# Designing a minibinder against chorismate mutase

The target was chorismate mutase from Lapidilactobacillus.

Target sequence: MLEQERAEIDQIDQQLMPLLAQRLQVGQRIAAVKHQHQLPLVDRRREAQVYEQIGQRVPAEQAEYVRTLYADILLVSKQYQARLIKAWQDEADGQSAPDADQSKLK

Starting binder sequence: SEEERKKMLREIAEVIKEVLIPAVKTAKKAIDEVKGKDKEKAERLRRVHANLKEAYRFAHHFGPQGDPDIVDFYKELAAFYINQLKAILQ

Structure prediction before any mutation:
């Protein structure tokens, strides 16, 4: 009844799920650059470019649905980046405290 | 400008006070009502509760920048987690 269609969805999902994880991994490297160069977490120009590309890459009838999916993708990616940046900022604050001298070890 | 920065600081404080704190409290109360009764629902609620608390802490952390994009981001993130909470509670 739906076995072939479900098998095709499963095959797509097997590719899609690792690509989403890869996207987050690239986001981790982006977060590192933002932290190192004190760049803003949110980049509205880049996000607008992503939304524009959706209209160029998917059929017009699906574009609005894909934009809806991408709203969540971008939101979750930003929070993932925020977690990394905050963690690195917290480490830098701890490391900017006076270096532990020998008294700390005793 | 300084006036724009002060406006953004008030807006993020309002998101924290009027949206995030009540959502965290609602999630906590829901956990207390179902723990010991429905393990799967309690775990879903704990995940959303943790995410709402994180959004609360991060709004405090990034909000002092006075950046309107940060204000919009945390409004969107709060709505995202609140919709998840509503879906669990219905």
């Amino acid at each position: 009844m739906l076995e072939q269609e479900r098998a095709e969805i499963d095959q797509i999902d097997q590719q899609l799920m690792p690509l989403l994880a890869q996207r987050l991994q690239v986001g981790q490297r982006i977060a590192a650059v933002k932290h190192q160069h004190q760049l803003p977490l949110v980049d509205r120009r880049r996000e607008a470019q992503v939304y524009e590309q959706i209209g160029q890459r998917v059929p017009a009838e699906q574009a609005e649905y894909v934009r809806t999916l991408y709203a969540d993708i971008l939101l979750v990616s930003k929070q993932y980046q925020a977690r990394l940046i905050k963690a690195w900022q917290d480490e830098a604050d701890g490391q900017s405290a006076p270096d532990a001298d020998q008294s700390k070890l005793k | 400008s300084e006036e724009e920065r002060k406006k953004m600081l008030r807006e993020i404080a309002e998101v924290i006070k009027e949206v995030l704190i009540p959502a965290v409290k609602t999630a906590k109360k829901a956990i207390d009502e179902v723990k010991g009764k429905d393990k799967e629902k309690a775990e879903r609620l704990r995940r959303v509760h943790a995410n709402l608390k994180e959004a609360y802490r991060f709004a405090h952390h990034f909000g002092p920048q006075g950046d309107p994009d940060i204000v919009d981001f945390y409004k969107e993130l709060a709505a995202f987690y609140i919709n998840q909470l509503k879906a669990i509670l219905q």

All structures and effects on binding described here were computed by a structure prediction model, so they are plausible estimates rather than measurements.

Round 1. Leucine in place of Tyr81, in helix 3 of the binder, was predicted to strengthen binding. The tyrosine had only grazed target Gln79 and Arg83, and the leucine made no lasting contact. Elsewhere, binder Asn51 gained hydrogen bonds to both of those target residues, while binder Glu54 lost its bond to Gln79. The benefit may therefore have come indirectly, from a resettling of the interface. This variant became the parent, the best design so far and the base for further changes.

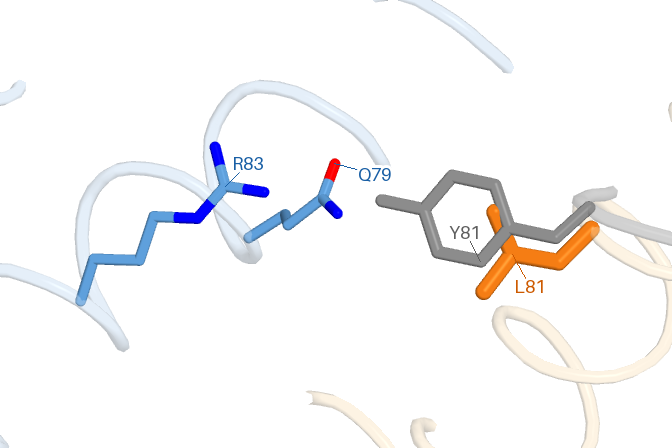
Leucine in place of binder Tyr81 near target Gln79 and Arg83, with the old side chain gray, the new one orange and target residues blue. Each close-up shows one of several predicted models, with close polar atoms joined by dashes; some don't hold up in repeat predictions, and the text doesn't count them.

Round 2. With glutamate in place of Thr26 in helix 1 and leucine in place of Tyr74 in helix 3, predicted affinity was higher. Neither new side chain held a contact with the target, and of the old pair only Tyr74 had brushed it, at Ala82. The neighboring binder Phe73 left target Val42 and settled against Gln79 and Ala82, and binder Glu54 regained its hydrogen bond to Gln79. A smaller neighbor may have let Phe73 sit better, but neither change was tested alone. Both were carried forward.

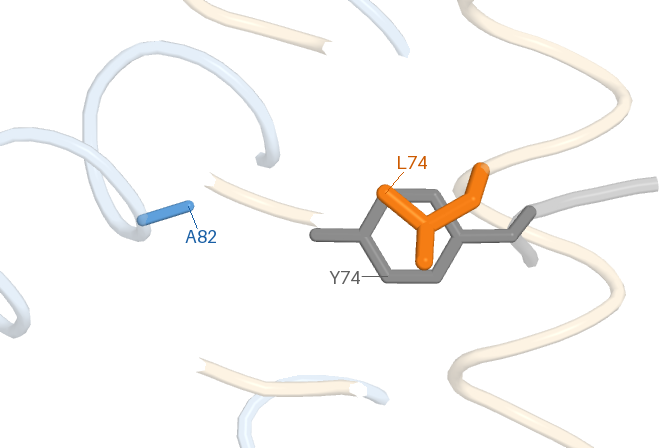
Leucine in place of binder Tyr74, beside target Ala82.

Round 3. Leucine in place of Phe58 in helix 2, together with lysine in place of Phe80 in helix 3, was predicted to be neutral. Phe58 had lain against target Gln79, Ala82, Arg83 and Lys86, whereas leucine reached only Ala82 and Lys86. Phe80 had covered target Asp72, Leu75 and Val76, and lysine retained only Leu75. Neither aromatic ring seemed essential here. The parent was kept.

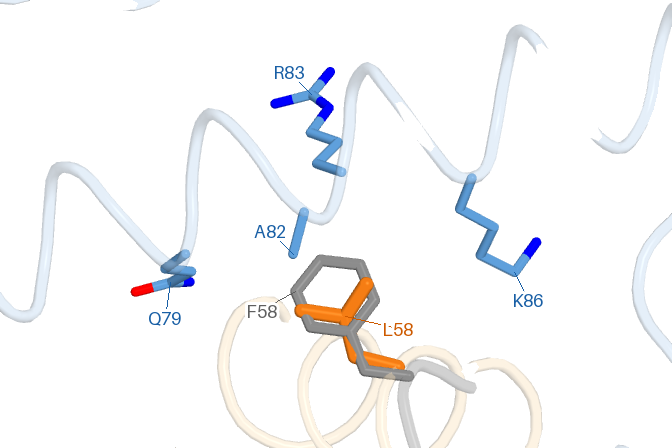
Leucine in place of binder Phe58, with target Gln79, Ala82, Arg83 and Lys86.

Round 4. On its own, leucine in place of Phe58 left predicted affinity about the same. Again it gave up target Gln79 and Arg83 while staying against Ala82 and Lys86. A medium-sized nonpolar side chain apparently sufficed to cover the alanine's methyl group and the hydrocarbon stem of the lysine. The change was not adopted in this round.

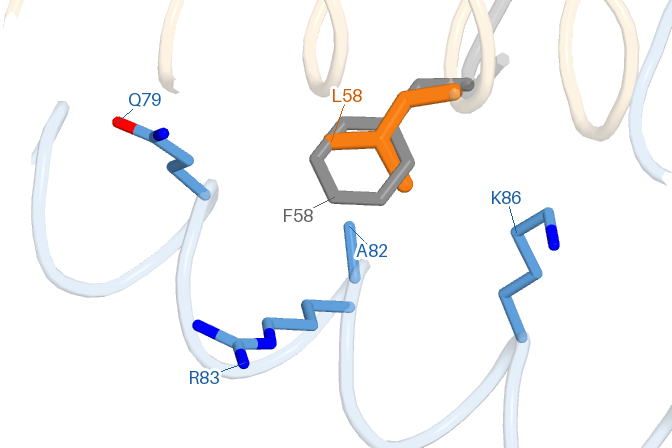
Leucine as the sole change, in place of binder Phe58, facing target Gln79, Ala82, Arg83 and Lys86.

Round 5. Valine in place of Lys25, methionine in place of Phe62 and leucine in place of Ile70, one in each helix, were predicted to weaken binding greatly. Lys25 had rested on target Leu105, and Phe62 on Ala82, Ile85 and Lys86; neither replacement kept a contact. Leu70 merely skimmed target Val42, where isoleucine had fitted against Leu41. Since positions 62 and 70 stayed hydrophobic, shape may have mattered there, although no one change could be blamed. All were discarded.

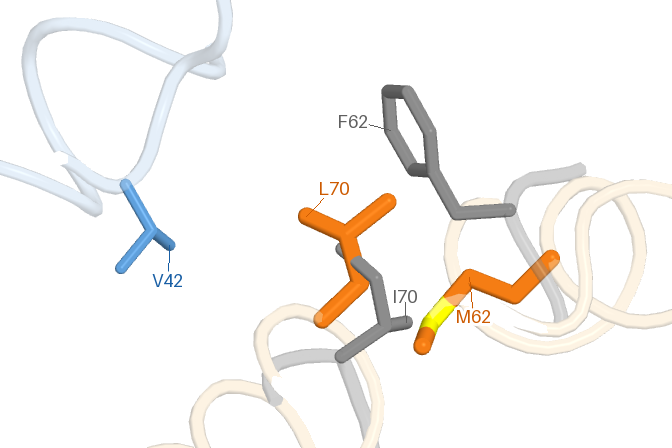
Methionine and leucine in place of binder Phe62 and Ile70 near target Val42, with the old binder overlaid on the new pose.

Round 6. Tyrosine in place of Asn51 and glutamine in place of Lys53, both in helix 2, made little difference to predicted affinity. The asparagine's hydrogen bond to target Gln79 gave way to glancing contact with Gln79 and Arg83. Lys53 had leaned on target Leu105, while glutamine scarcely reached that residue or Gln102. The original contacts thus appeared dispensable, but the parent stood.

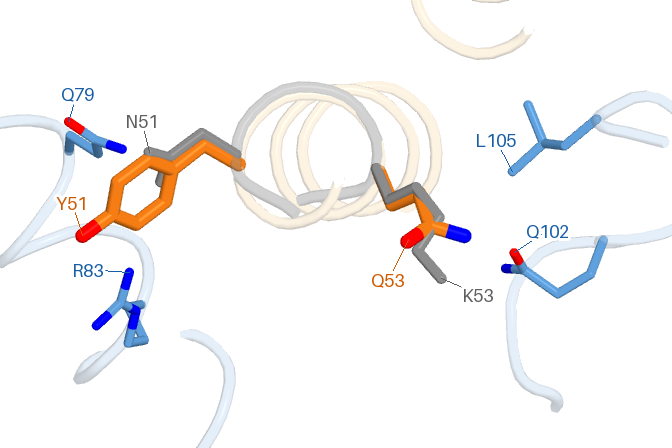
Tyrosine and glutamine in place of binder Asn51 and Lys53, with target Gln79, Arg83, Gln102 and Leu105.

Round 7. Asparagine in place of Leu9, early in helix 1, was predicted to be neutral. Neither side chain engaged the target, which probably explained why exchanging a hydrophobic residue for a polar one mattered so little. Leu9 was retained.

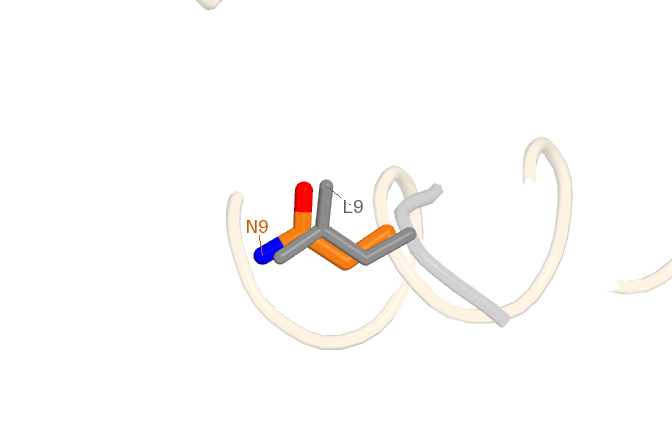
Asparagine in place of binder Leu9, with no target residue near enough to be drawn.

Round 8. Predicted affinity was lower with tryptophan in place of Ile21 in helix 1 and proline in place of His61 in helix 2. The tryptophan lost the isoleucine's contact with target Lys104, and binder Val24 and Lys25 came away from Leu105. His61 had lain along target Lys86 and hydrogen-bonded to Gln89, whereas proline offered only a backbone hydrogen bond to Lys86. Proline lacks the amide hydrogen that helps hold a helix together, so it may have distorted helix 2, though the bulky tryptophan could also have been responsible. Neither was kept.

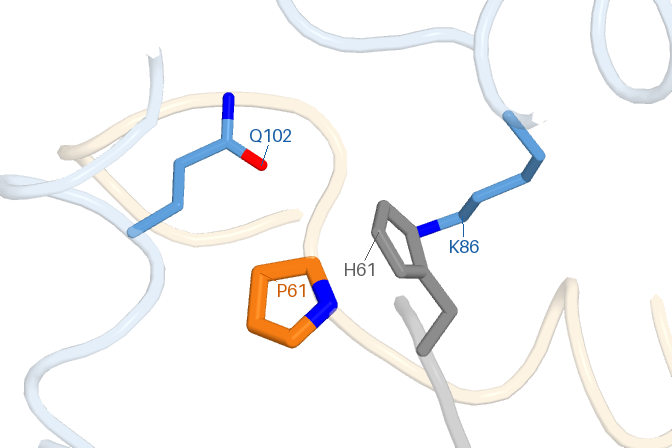
Proline in place of binder His61 near target Lys86 and Gln102, with the old binder overlaid on the new pose.

Round 9. Glutamine in place of Arg57 and lysine in place of Phe58, neighbors in helix 2, were predicted to be strongly deleterious. The binder could no longer be placed reliably on the target, so its new contacts were unknown. In the parent, Arg57 had touched target Pro98 and sat near the similarly charged Lys86, while Phe58 covered the patch around Ala82. Because leucine had been tolerated at 58, a positive charge on that patch, beside Lys86, was a plausible but unproven cause. The parent was unchanged.

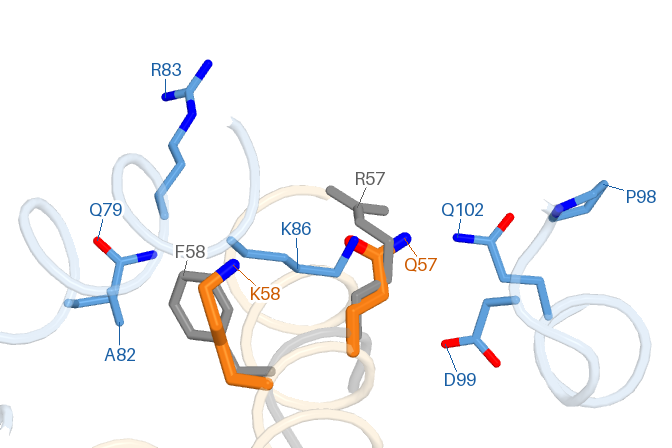
Glutamine and lysine in place of binder Arg57 and Phe58, with target residues including Gln79, Ala82, Arg83, Lys86 and Pro98.

Round 10. Valine in place of Ile21 and serine in place of Val24 in helix 1, with lysine in place of Leu77 in helix 3, gave a far lower predicted affinity. No dependable arrangement of the complex emerged. The original residues had pressed against target Lys104, Leu105 and Gln79, respectively. Burying a charge where leucine had been could be costly, but so could trimming the nonpolar surface of helix 1. The changes were dropped.

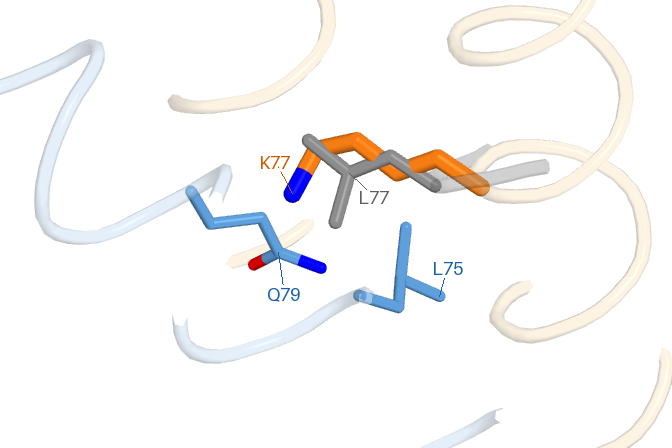
Lysine in place of binder Leu77, with target Leu75 and Gln79.

Round 11. Glutamate in place of Val15 in helix 1, leucine in place of Phe58 and tyrosine back in place of Leu81 were together predicted to be beneficial. Position 15 had no stable target contact before or after. Leu58 kept target Gln79, Ala82 and Lys86, losing Arg83. Unlike the leucine it replaced, Tyr81 lay against Gln79 and hydrogen-bonded to it. Binder His60 also gained contact with target Asp101, and binder Leu77 with Leu75. Leu58 alone had been neutral, and removing Tyr81 had helped in round 1, so the gain may have depended on Glu15 or on the surrounding combination. This variant became the parent.

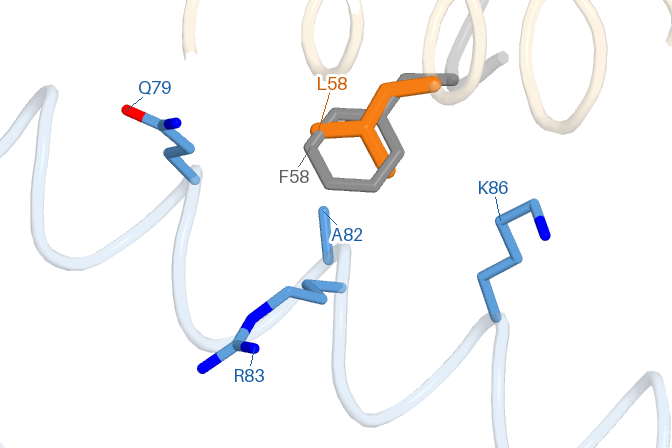
Leucine in place of binder Phe58, among target Gln79, Ala82, Arg83 and Lys86.

Round 12. Asparagine in place of Ile21 was predicted neither to strengthen nor to weaken binding. The contact of this helix 1 position with target Lys104 disappeared, as did those of binder His60 with Asp101. These links to the target's C-terminal end evidently contributed little. The parent kept its isoleucine.

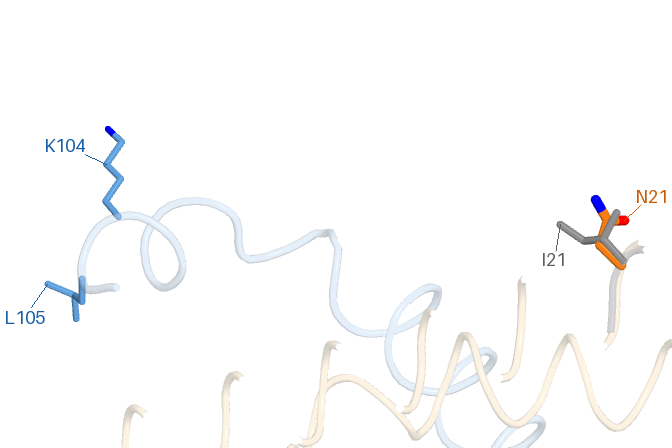
Asparagine in place of binder Ile21, near target Lys104 and Leu105.

Round 13. With arginine in place of Lys17 in helix 1 and lysine in place of Tyr56 in helix 2, predicted affinity was essentially unchanged. Lys17 had formed a salt bridge with target Asp101, and Tyr56 had hydrogen-bonded to that residue's side chain and backbone while resting on Leu105. Neither replacement held on to the target, and neighboring contacts with target Lys104 and Leu105 also lapsed. Even well-formed interactions in this region seemed expendable. The parent remained.

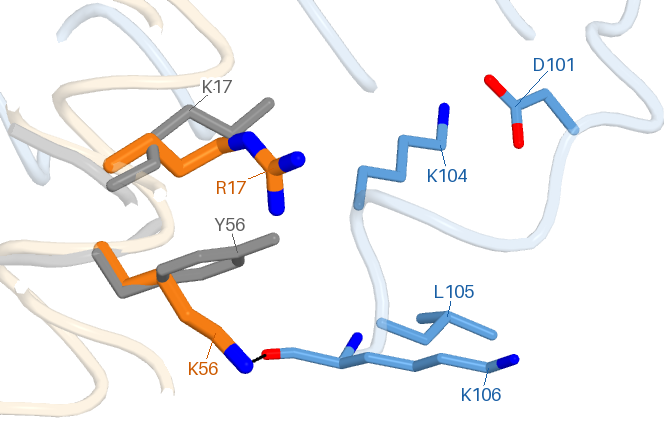
Arginine and lysine in place of binder Lys17 and Tyr56, with target Asp101, Lys104, Leu105 and Lys106.

Round 14. Phenylalanine in place of Asn51 and histidine in place of Glu54 in helix 2, with tyrosine in place of Asp69 in helix 3, were predicted to weaken binding severely. The variant's position on the target was too uncertain to assign contacts. In the parent, Asn51 and Glu54 had hydrogen-bonded to target Gln79, and Glu54 and Asp69 had formed salt bridges with target Arg83 and Arg44, respectively. An aromatic residue at 51 had been tolerated in round 6, so losing one or both acidic partners of the arginines was the likelier cause. None of the changes was retained.

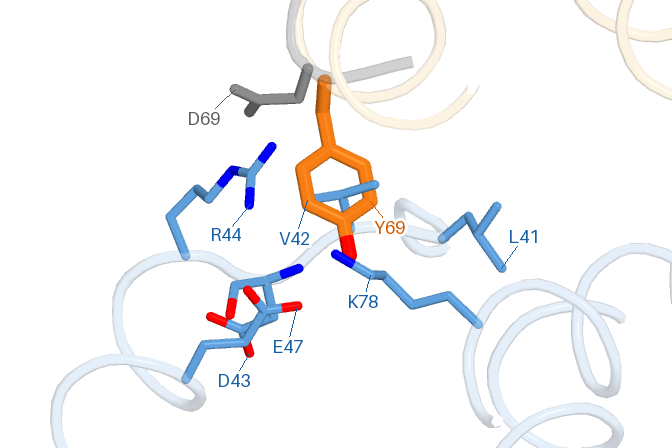
Tyrosine in place of binder Asp69, overlaid on the parent's pose, with target residues including Leu41, Val42, Arg44 and Lys78.

Round 15. Serine in place of Leu58, with tryptophan in place of both Phe73 and Tyr81 in helix 3, was predicted to be deleterious. Leucine had spanned target Gln79, Ala82 and Lys86, but serine hardly reached Ala82, and binder Phe62 lost Lys86 as well. Trp73 preserved most of the phenylalanine's contacts, trading packing against target Leu75 for a hydrogen bond to its backbone. Trp81 still hydrogen-bonded to Gln79 but no longer lay against it. Lost nonpolar cover at 58 was a reasonable explanation, though the larger rings may have contributed. The variant was set aside.

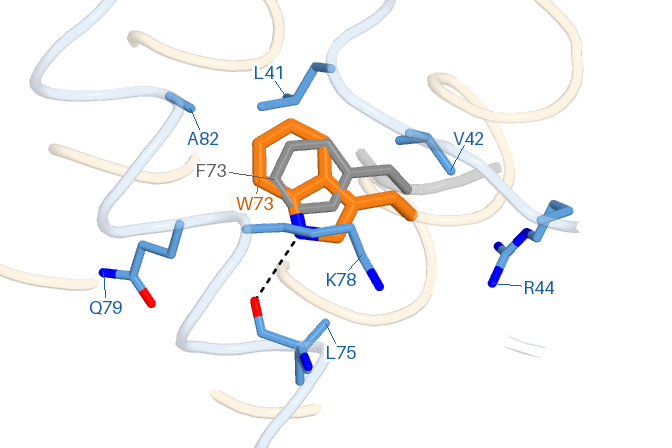
Tryptophan in place of binder Phe73, with target residues including Leu41, Leu75, Lys78, Gln79 and Ala82.

Round 16. Arginine in place of Lys25 in helix 1 and isoleucine in place of Leu58 in helix 2 were predicted to be neutral. Where lysine had only brushed the target's C-terminus, arginine hydrogen-bonded to the backbone of Lys104. Isoleucine kept target Gln79 and Ala82 but not Lys86, consistent with position 58 accepting several hydrophobic shapes. The parent was not replaced.

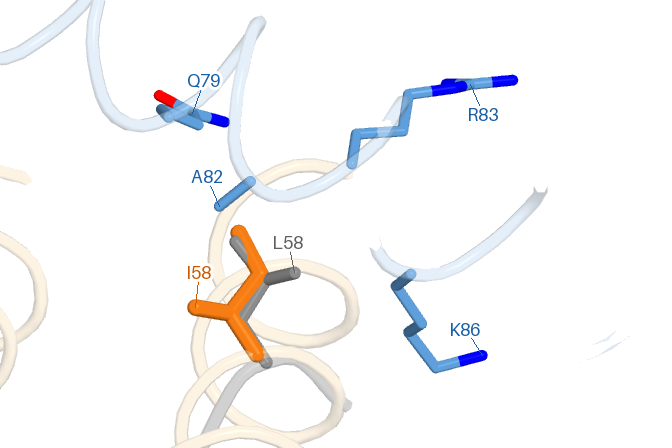
Isoleucine in place of binder Leu58, with target Gln79, Ala82, Arg83 and Lys86.

Round 17. Leucine in place of His60, in helix 2, had no appreciable effect on predicted affinity. The histidine had hydrogen-bonded to target Asp99 and Asp101. Leucine's side chain could make no such bonds, although it still touched Asp101. Surface hydrogen bonds often add little because water can satisfy the same groups, which may have been the case here. His60 stayed.

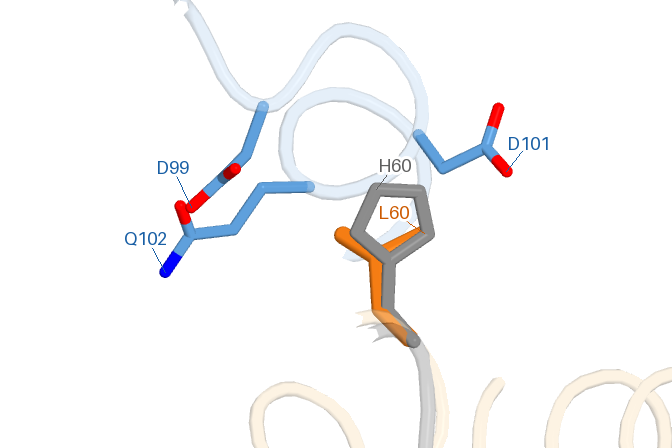
Leucine in place of binder His60, near target Asp99, Asp101 and Gln102.

Round 18. Predicted affinity held about level with arginine in place of Lys53 and lysine in place of Arg57. Both helix 2 positions kept their positive charge and their target partners, Leu105 for position 53 and Gln102 for position 57. The two long, basic side chains appeared interchangeable here, and the parent was retained.

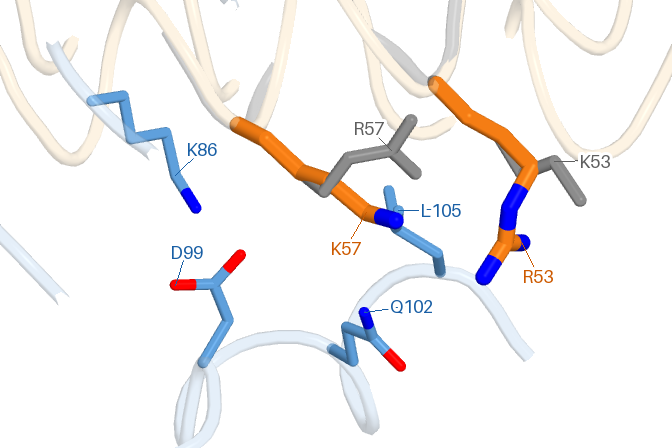
Arginine and lysine in place of binder Lys53 and Arg57, with target Lys86, Asp99, Gln102 and Leu105.

Round 19. Tyrosine in place of Leu77 and valine in place of Phe80, a turn apart in helix 3, were predicted to weaken binding sharply. Tyr77 stayed against target Gln79 and added a hydrogen bond to it, but lost Leu75. Val80 kept target Leu75 while giving up Asp72 and Val76. Binder Glu54 and Tyr81 lost their hydrogen bonds to Gln79, and Leu58 its packing there. Since lysine had been tolerated at 80 with a similar loss of contact, the tyrosine may have crowded out the other partners of Gln79, although it was not tested alone. Both changes were rejected.

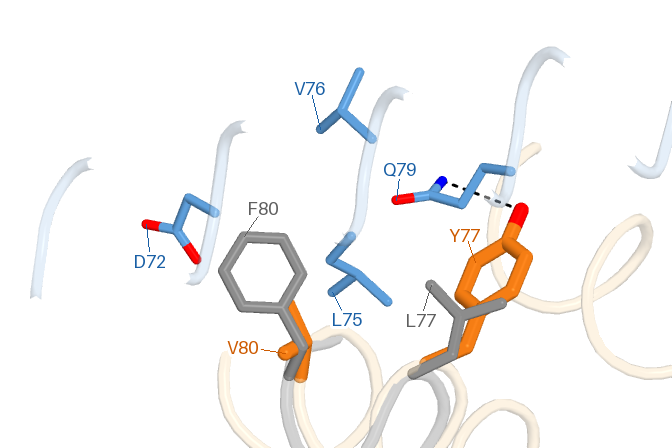
Tyrosine and valine in place of binder Leu77 and Phe80, with target Asp72, Leu75, Val76 and Gln79.

The best design overall came from round 11. Its interface was modelled with confidence, and its predicted affinity was far higher than that of the starting binder. It carried glutamate in place of Val15 and Thr26, and leucine in place of Phe58 and Tyr74, while position 81 had returned to tyrosine.

Final binder sequence: SEEERKKMLREIAEEIKEVLIPAVKEAKKAIDEVKGKDKEKAERLRRVHANLKEAYRLAHHFGPQGDPDIVDFLKELAAFYINQLKAILQ

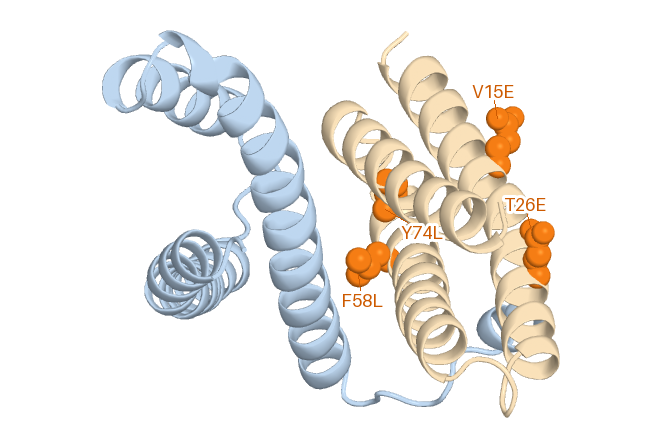
The whole final complex, with the target pale blue, the binder pale orange and side chains that differ from the start as orange spheres.

The predictions favored a binder whose helices 2 and 3 laid nonpolar side chains along the target helix from Leu75 to Lys86 and against the loop at Leu41. Binder position 58 accepted phenylalanine, leucine or isoleucine. Phe62, Ile70, Phe73 and Leu77 appeared best left as they were, although each was changed only alongside other residues. Around this core, the favored designs kept acidic residues at binder positions 54 and 69, opposite target Arg83 and Arg44, along with histidine at 61 and hydrogen-bond partners for target Gln79.

Contacts with the target's C-terminal stretch, from Asp99 onward, seemed largely optional, whereas some gains came from binder positions with little or no direct contact. The predictions disfavored combinations that put lysine or serine at binder position 58, lysine or tyrosine at 77, or proline at 61, as well as those that reshaped positions 62 and 70 or removed both acidic side chains at 54 and 69.